Designing a nanobody against Cas2

The target is the CRISPR-associated endoribonuclease Cas2 from Pyrodictiaceae: MIVIVAYDISDDYKRDRAAKLLLSMGFQRIQRSLYAARGGREKARQVAAALKRIIDPVTDRVDIILVHDHTWETRIVIGEGANIPGAKPKPGVTLA

The starting binder is a nanobody of 112 residues: EVQLVESGGGLVQAGGSLRLSCVASGIDGDLYFTAWYRQPPGNERDWVATIIDGDNFLADSVKGRFTVSRDNAKNTLYLQMNSLEPEDTATYYCWDADSNIWGQGTLVTVSS

Computed backbone of the complex, before any changes:
């Protein structure tokens, strides 16, 4: 299973802390506000509890989605994302 | 200015234990968003563990065997590794998200 986290956080400080929390929990940055990690329901619940401590429940939103490994591995990706901070190329992808 | 130094690695028999330390220097705050990663020989770095607000978050492969703790007074992150297996052989790194700095790593070798 893959845990996908997407967020919309208004406050710059809280947004930065959410990113750092996800990275410290082994998430990979896919886009500026889209993160993914290997894990199941327990990891999803742990992440939800941790992010709940950071966000403003009135103005902010977090969606946490679980998908099967194959669904994630076969996703359609358009563009290189060169301006996404800390994003890494997909393992095993030939760029040429 | 910020530096992270891991220590406590070594050679250990399967079933044994080690305790790793990650000491931060030059940091202006705490190690709040700091995690343990490991890189097995010939492989990519994998997330191992973090501690947030006293709660451990662990990769499935180390659950029940590893524990992470923090001593904020010493700016030190610890990884207690028990019931070590040959598959745990890797260079272990600590990483600080705030500074985006990695330590130099400490090698753990688990013999069968």
């Amino acid at each position: 299973m893959i845990v996908i986290v997407a967020y919309d956080i208004s406050d710059d400080y809280k947004r930065d802390r959410a990113a750092k929390l996800l990275l410290s929990m082994g998430f990979q940055r896919i886009q500026r506000s889209l993160y993914a990690a290997r894990g199941g329901r327990e990891k999803a619940r742990q992440v939800a509890a941790a992010l709940k401590r950071i966000i403003d429940p009135v103005t902010d939103r977090v969606d946490i989605i679980l998908v099967h490994d194959h669904t994630w591995e076969t996703r359609i990706v358009i563009g290189e994302g060169a301006n996404i901070p800390g994003a890494k190329p997909k393992p095993g992808v030939t760029l040429a | 200015e910020v530096q992270l130094v891991e220590s406590g690695g070594g050679l250990v028999q399967a079933g044994g234990s080690l305790r790793l330390s990650c000491v931060a220097s030059g940091i202006d705050g705490d190690l709040y968003f700091t995690a343990w990663y490991r890189q097995p020989p010939g492989n990519e770095r994998d997330w191992v563990a973090t501690i947030i607000d006293g709660d451990n978050f662990l990769a499935d492969s180390v659950k029940g065997r590893f524990t992470v703790s923090r001593d904020n007074a010493k700016n030190t992150l610890y990884l207690q590794m028990n019931s070590l297996e040959p598959e745990d052989t890797a260079t272990y790194y600590c990483w600080d998200a705030d500074s985006n700095i990695w330590g130099q790593g400490t090698l753990v070798t688990v013999s069968s």

The site is mostly helical. One stretch of the target presents the basic Arg17 and Lys20, the hydrophobic Leu21, Leu23 and Met25, and the small, polar Ser24. Another contributes Glu42, Gln46, Ala50, Arg53 and Ile54. The starting binder reaches this surface with its three CDR loops and several framework residues.

All structures and binding effects here are computed from modelled interfaces, and none is measured. Residues are numbered sequentially along each chain, without an antibody numbering scheme. Each mutant is made from the best design so far and compared with it.

1. Problem: What happens with Phe33Glu in CDR1 and Thr50Asp in CDR2? Solution: Computed binding goes down sharply, and the edits are dropped. Phe33 lay against the target's Arg17, Lys20 and Leu21, and Thr50 against its Ser24, but the mutant has no reliable docking position. Burying carboxylates in this partly hydrophobic patch probably costs more than the nearby positive charges repay.

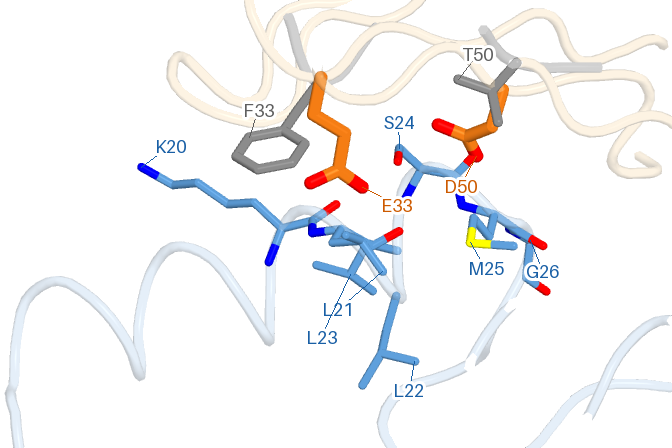
Phe33Glu and Thr50Asp laid onto the earlier pose near target Lys20, Leu21 and Ser24, with old side chains gray, new ones orange and target residues blue. Only one of the repeated predictions is pictured each time, with dashes for its possible hydrogen bonds; only those that persist from model to model count as bonds in the text.

2. Problem: How do Tyr32His in CDR1 and Ala97Lys in CDR3 affect the starting design? Solution: The pair is predicted to be strongly deleterious and is discarded. Tyr32 touched the target's Arg17 and Ala97 its Lys20, and now no trustworthy complex emerges. Placing a lysine beside another lysine invites repulsion, though the histidine may contribute too.

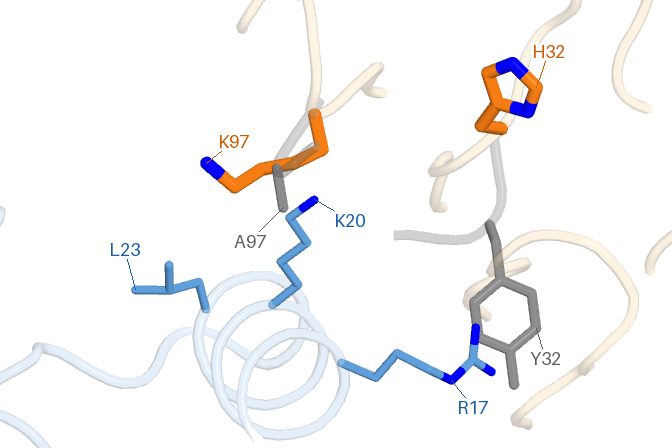
Ala97Lys and Tyr32His with target Arg17, Lys20 and Leu23.

3. Problem: What follows from Phe33Ile in CDR1 and Ile52Leu in CDR2? Solution: They are expected to enhance affinity, and both are carried forward. Ile33 keeps contact with the target's Lys20 and Leu21 while giving up Arg17. Leu52 holds on to target Leu21 and also reaches Ala50 and Arg53. The binder's Thr50 gains a hydrogen bond to target Ser24. Reshaping these hydrophobic side chains seems to improve the fit around Leu21, though neither edit can be credited alone.

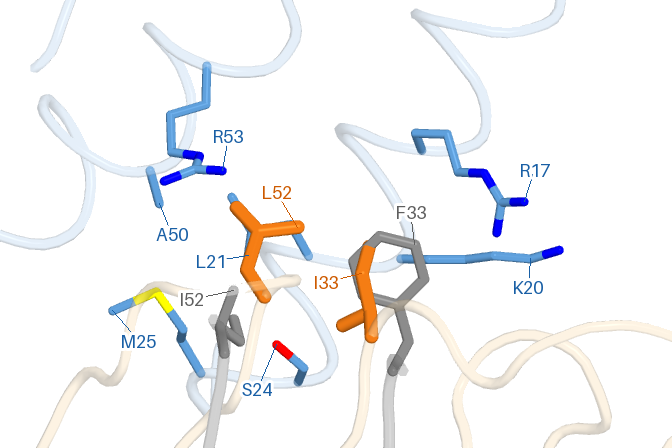
Phe33Ile and Ile52Leu among target Lys20, Leu21, Ala50 and Arg53.

4. Problem: What if Tyr32His is combined with Phe57Gly in CDR2? Solution: This is expected to hurt badly, so neither edit stays. The model cannot place the mutant with any certainty. Phe57 covered the target's Met25, Gln46 and Ala50, and glycine has no side chain to fill that space. Tyr32, the neighbour of target Arg17, is replaced as in mutant 2, so either edit could be responsible.

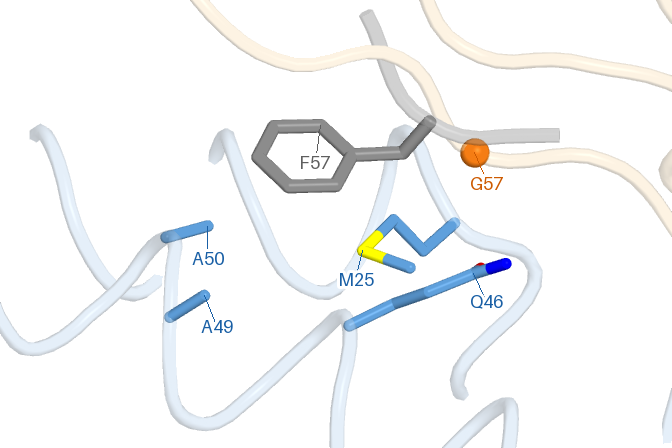
Phe57Gly beside target Met25, Gln46 and Ala50.

5. Problem: How does the binder respond to Phe57Asn and, in CDR3, Asp98Tyr? Solution: Computed binding goes down, and the pair is set aside. The binder shifts, with Asn57 leaving the target's Met25, Gln46 and Ala50 to touch Leu21 and hydrogen-bond to Arg53. Asp98 had salt bridges to target Arg17 and Lys20, whereas Tyr98 only grazes Leu23. The new hydrogen bond apparently cannot replace both a ring and a charge.

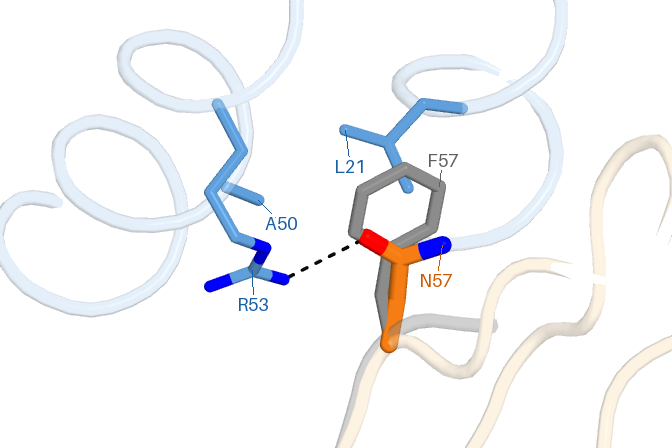
Phe57Asn near target Leu21, Ala50 and Arg53, with the old binder laid onto the new pose.

6. Problem: What do Thr50Leu and the CDR3 edit Trp95Ser do? Solution: They are expected to reduce affinity and are not kept. Leu50 touches the target's Leu21 and Ser24 but lacks the hydroxyl with which threonine can hydrogen-bond to Ser24. Trp95 rested on target Leu23 and Ser24, while Ser95 makes no lasting contact. The binder moves and its Ile33 loses target Lys20 and Leu21, suggesting that the original residues help seat it.

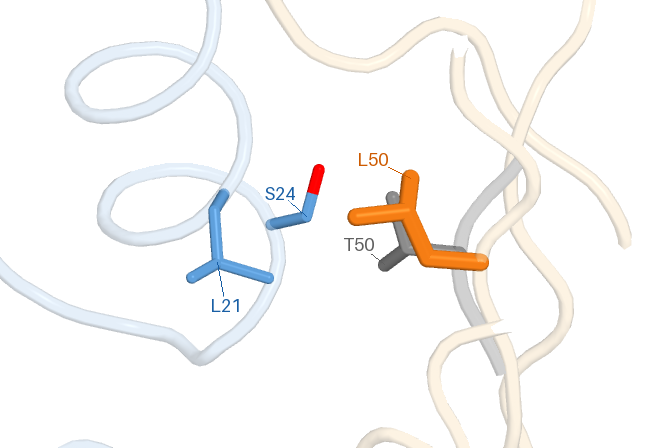
Thr50Leu near target Leu21 and Ser24, with the old binder laid onto the new pose.

7. Problem: What is the effect of Gly54Asp and Phe57Tyr, both in CDR2? Solution: The pair is predicted to be beneficial and joins the best design so far. Tyr57 preserves the ring's contacts with the target's Met25, Gln46 and Ala50. Gly54 brushed target Arg53, and Asp54 has no steady partner. The gain may be indirect: the binder's Leu52 now reaches target Ile54, and its Asp53 forms a salt bridge with Arg17, although Tyr32 leaves that arginine.

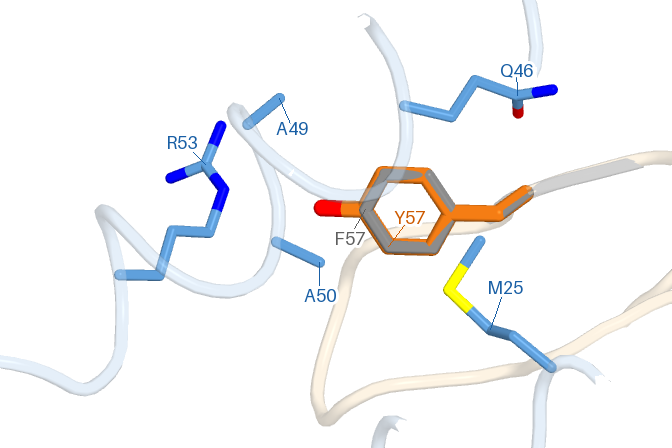
Phe57Tyr with target Met25, Gln46, Ala50 and Arg53.

8. Problem: Where do Tyr57Asp and Asp98Gly lead? Solution: Computed binding falls steeply, and both edits are abandoned. No dependable pose remains. Aspartate is probably a poor substitute for a ring over the target's Met25 and Ala50, and glycine removes the salt bridge to its Lys20.

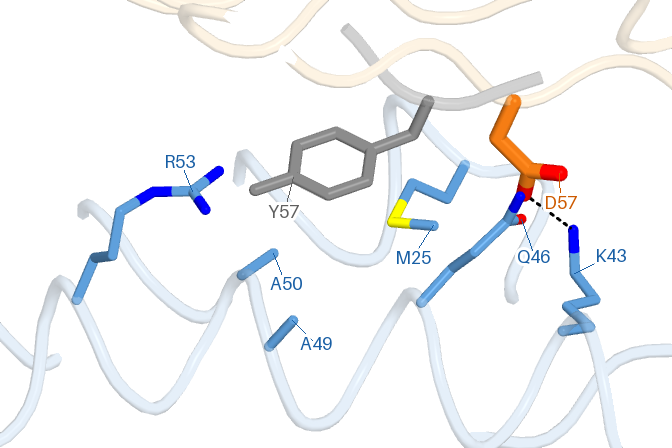
Tyr57Asp near target Met25, Gln46 and Ala50.

9. Problem: What about Thr50Val with Asp98Asn, which roughly preserve side-chain shape? Solution: They are predicted to be strongly deleterious and are left out. Val50 still touches the target's Ser24, but the hydrogen bonds to its side chain and backbone disappear. Uncharged Asn98 loses the salt bridge to target Lys20, and the binder's Ala35 and Trp47 also lose contacts with Ser24. Shape alone appears insufficient at one or both positions.

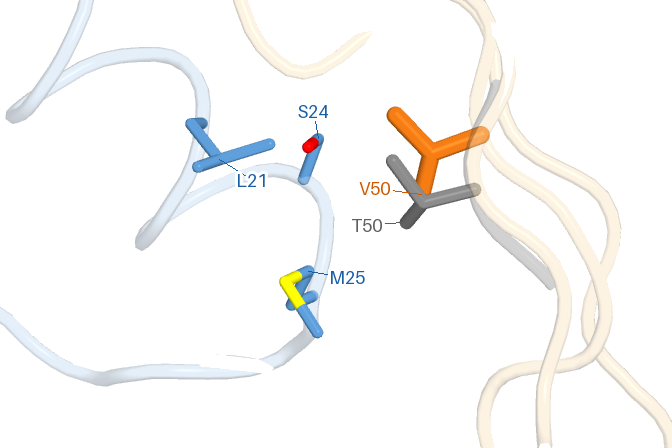
Thr50Val beside target Leu21, Ser24 and Met25.

10. Problem: How do the CDR2 edits Leu52Asp and Asp55Gln fare? Solution: They are predicted to be about neutral, and the best design so far stands. Asp52 still touches the target's Leu21 but trades Ala50 and Ile54 for a salt bridge with Arg17. Gln55 replaces a salt bridge to target Arg53 with a hydrogen bond. The gains and losses may simply cancel.

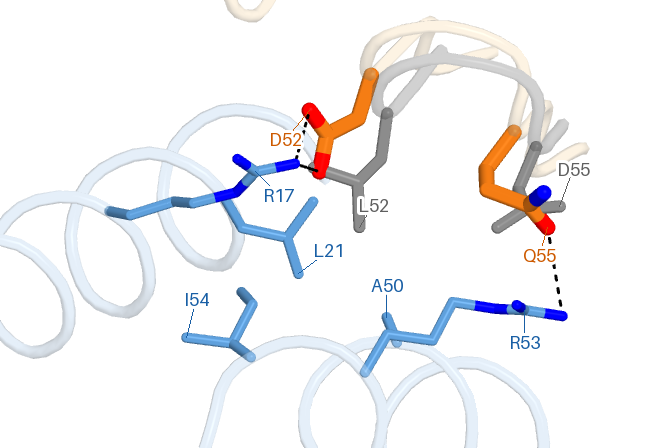
Leu52Asp and Asp55Gln with target Arg17, Leu21 and Arg53.

11. Problem: What comes of Tyr57Gly with Asp98Ala? Solution: The mutant is expected to reduce affinity greatly and goes no further. Its placement on the target becomes uncertain. As in mutant 8, the ring over target Met25, Gln46 and Ala50 vanishes along with the charge facing Lys20. No acid is introduced here, which suggests that the losses themselves are enough.

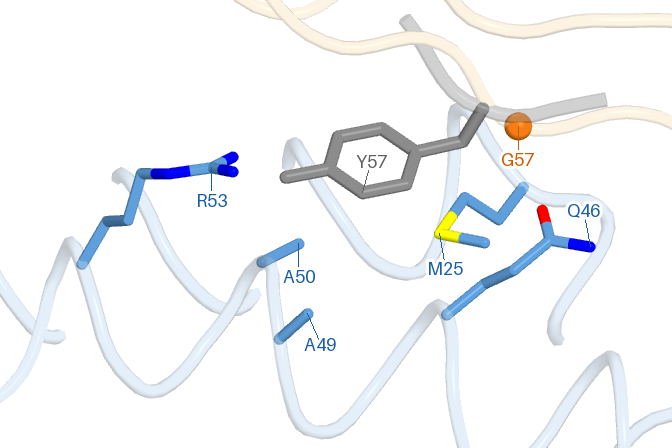
Tyr57Gly near target Met25, Gln46 and Ala50.

12. Problem: How does Asn56Ser in CDR2 work out alongside Asp98Trp? Solution: The combination is expected to hurt and is not adopted. Neither asparagine nor serine at 56 steadily touches the target. Trp98 leans on the target's Lys20 but cannot form a salt bridge, so the missing charge is the likelier cause.

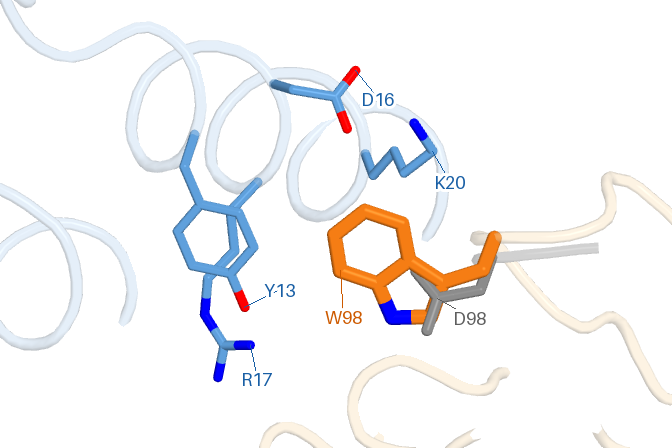
Asp98Trp with target Asp16, Arg17 and Lys20.

13. Problem: What results from Ala35Ile in CDR1 with Tyr57Phe? Solution: Computed binding drops a long way, and the edits are rejected. The mutant finds no convincing position on the target. Earlier designs docked well with Phe57 over target Met25, so suspicion falls on Ile35. Alanine sat against the target's Ser24, where a branched side chain may not fit.

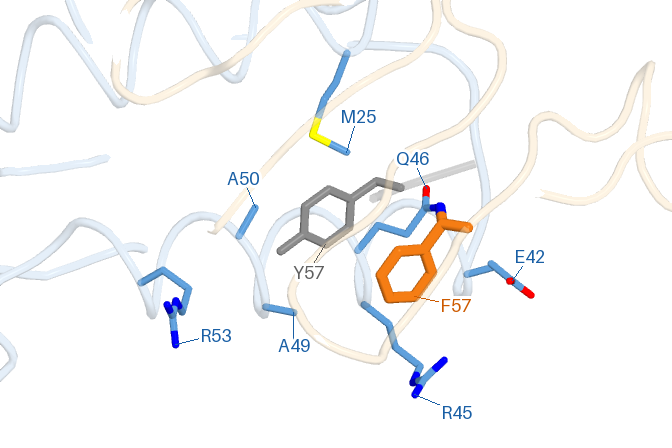
Tyr57Phe near target Met25, Gln46 and Ala50.

14. Problem: What changes with Asp55Ala and Asn56His in CDR2? Solution: These edits are expected to help, and both are retained. Ala55 still touches the target's Arg53, and the salt bridge passes to the binder's neighbouring Asp54. His56, like the asparagine, has no steady contact. At target Arg17, the binder's Tyr32 returns while Ile33 and Asp53 let go. One acid may be enough for Arg53, but the contacts do not fully explain the gain.

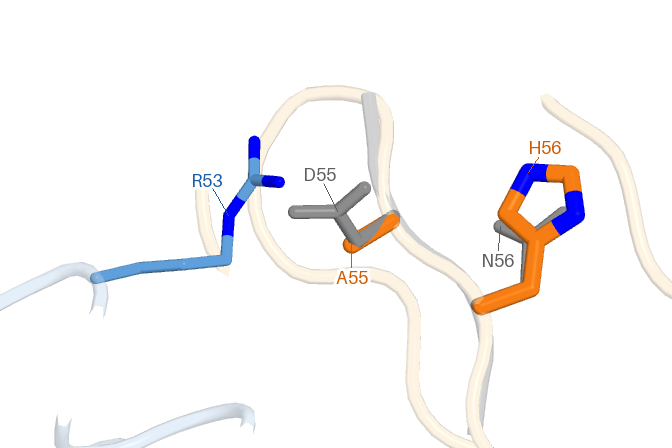
Asp55Ala and Asn56His with target Arg53.

15. Problem: What do Gly29Ile in CDR1 and His56Thr bring? Solution: They are predicted to be deleterious and are not taken up. Position 29 stays clear of the target before and after, and Thr56 merely skims its Gln46. At target Arg17, the binder loses the Tyr32 contact and regains the Asp53 salt bridge. These contacts offer no clear explanation, though replacing glycine could restrict the loop's shape.

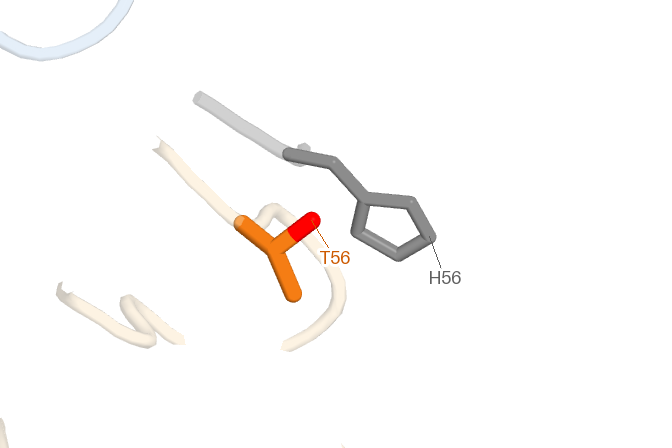
His56Thr, with no target residue close enough to be drawn.

16. Problem: How does the design take Ile33Gly with Asp98Tyr? Solution: A large loss of affinity is expected, so both are discarded. The complex can no longer be modelled reliably. Glycine removes the side chain lying against the target's Lys20 and Leu21, and tyrosine removes the salt bridges to its Arg17 and Lys20. Together they probably leave this helix with too little to hold it.

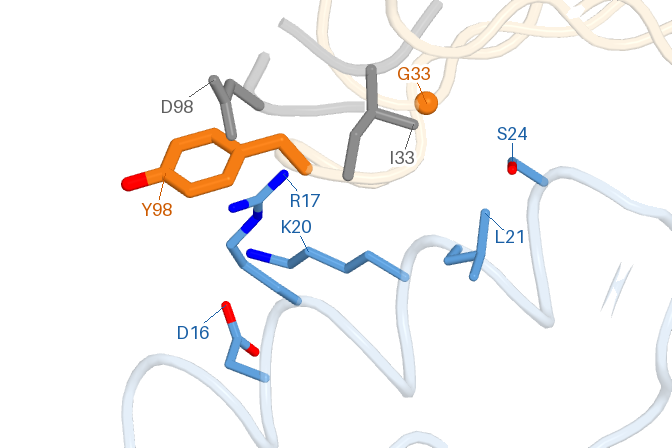
Ile33Gly and Asp98Tyr near target Arg17, Lys20 and Leu21.

17. Problem: What happens with Tyr32Asp in CDR1 and Leu58Tyr in CDR2? Solution: Computed binding goes up, and both edits are kept. Asp32 turns a simple contact with the target's Arg17 into a salt bridge, and the binder's Ile33 and Asp53 engage that arginine again. Position 58 keeps its backbone hydrogen bond to target Gln46. Charge pairing is the more visible explanation, although the edits are not tested separately.

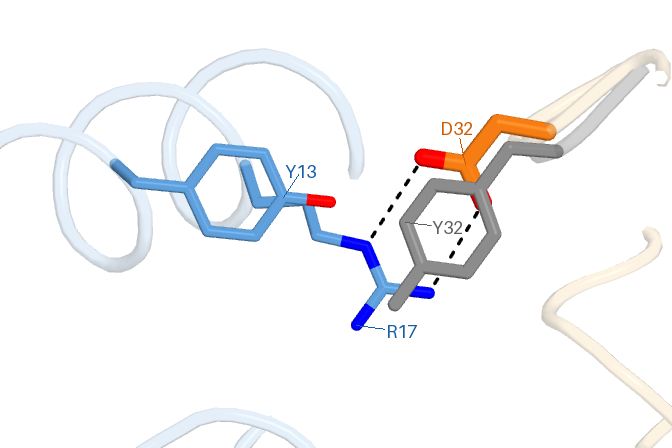
Tyr32Asp near target Tyr13 and Arg17, with the old binder laid onto the new pose.

Mutant 17 is the best design overall, with a confidently modelled interface and predicted binding far above that of the start. It carries Tyr32Asp, Phe33Ile, Ile52Leu, Gly54Asp, Asp55Ala, Asn56His, Phe57Tyr and Leu58Tyr.

Its sequence is: EVQLVESGGGLVQAGGSLRLSCVASGIDGDLDITAWYRQPPGNERDWVATILDDAHYYADSVKGRFTVSRDNAKNTLYLQMNSLEPEDTATYYCWDADSNIWGQGTLVTVSS

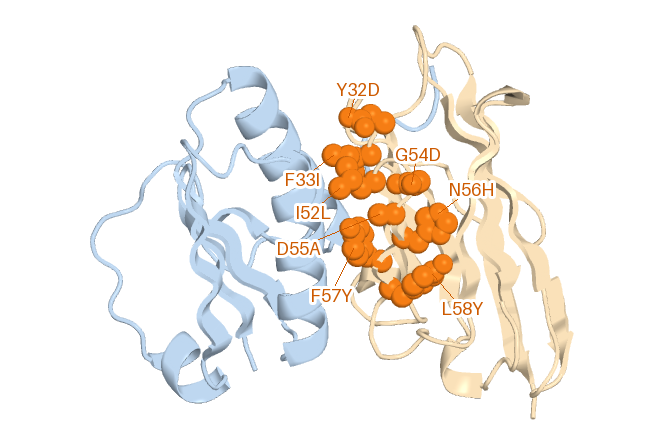
The whole final complex, with the target pale blue, the binder pale orange and the side chains that differ from the start as orange spheres.

What does this target want from a binder? Since the edits come in pairs, the lessons for single positions are inferences. The predictions favor acids facing the target's basic residues: binder Asp32 and Asp53 at Arg17, Asp54 at Arg53, and Asp98 at Lys20. Every mutant that replaces Asp98 has lower computed binding.

Between those charges, the predictions favor close-fitting hydrophobic side chains. Binder Ile33 and Leu52 meet target Leu21, although aspartate at 52 appears tolerable when it pairs with Arg17. An aromatic ring at binder position 57 covers target Met25, Gln46 and Ala50, and Trp95 rests on Leu23 and Ser24. Target Ser24 seems best served by a small Ala35 and the hydroxyl of Thr50, with the framework's Tyr37 and Trp47 hydrogen-bonding to the target backbone there and nearby.

The predictions argue against glycine or glutamate at binder position 33, small or polar replacements for the ring at 57, and loss of the hydroxyl at 50. Added bulk at 35, histidine at 32 and a positive charge at 97 also look best avoided.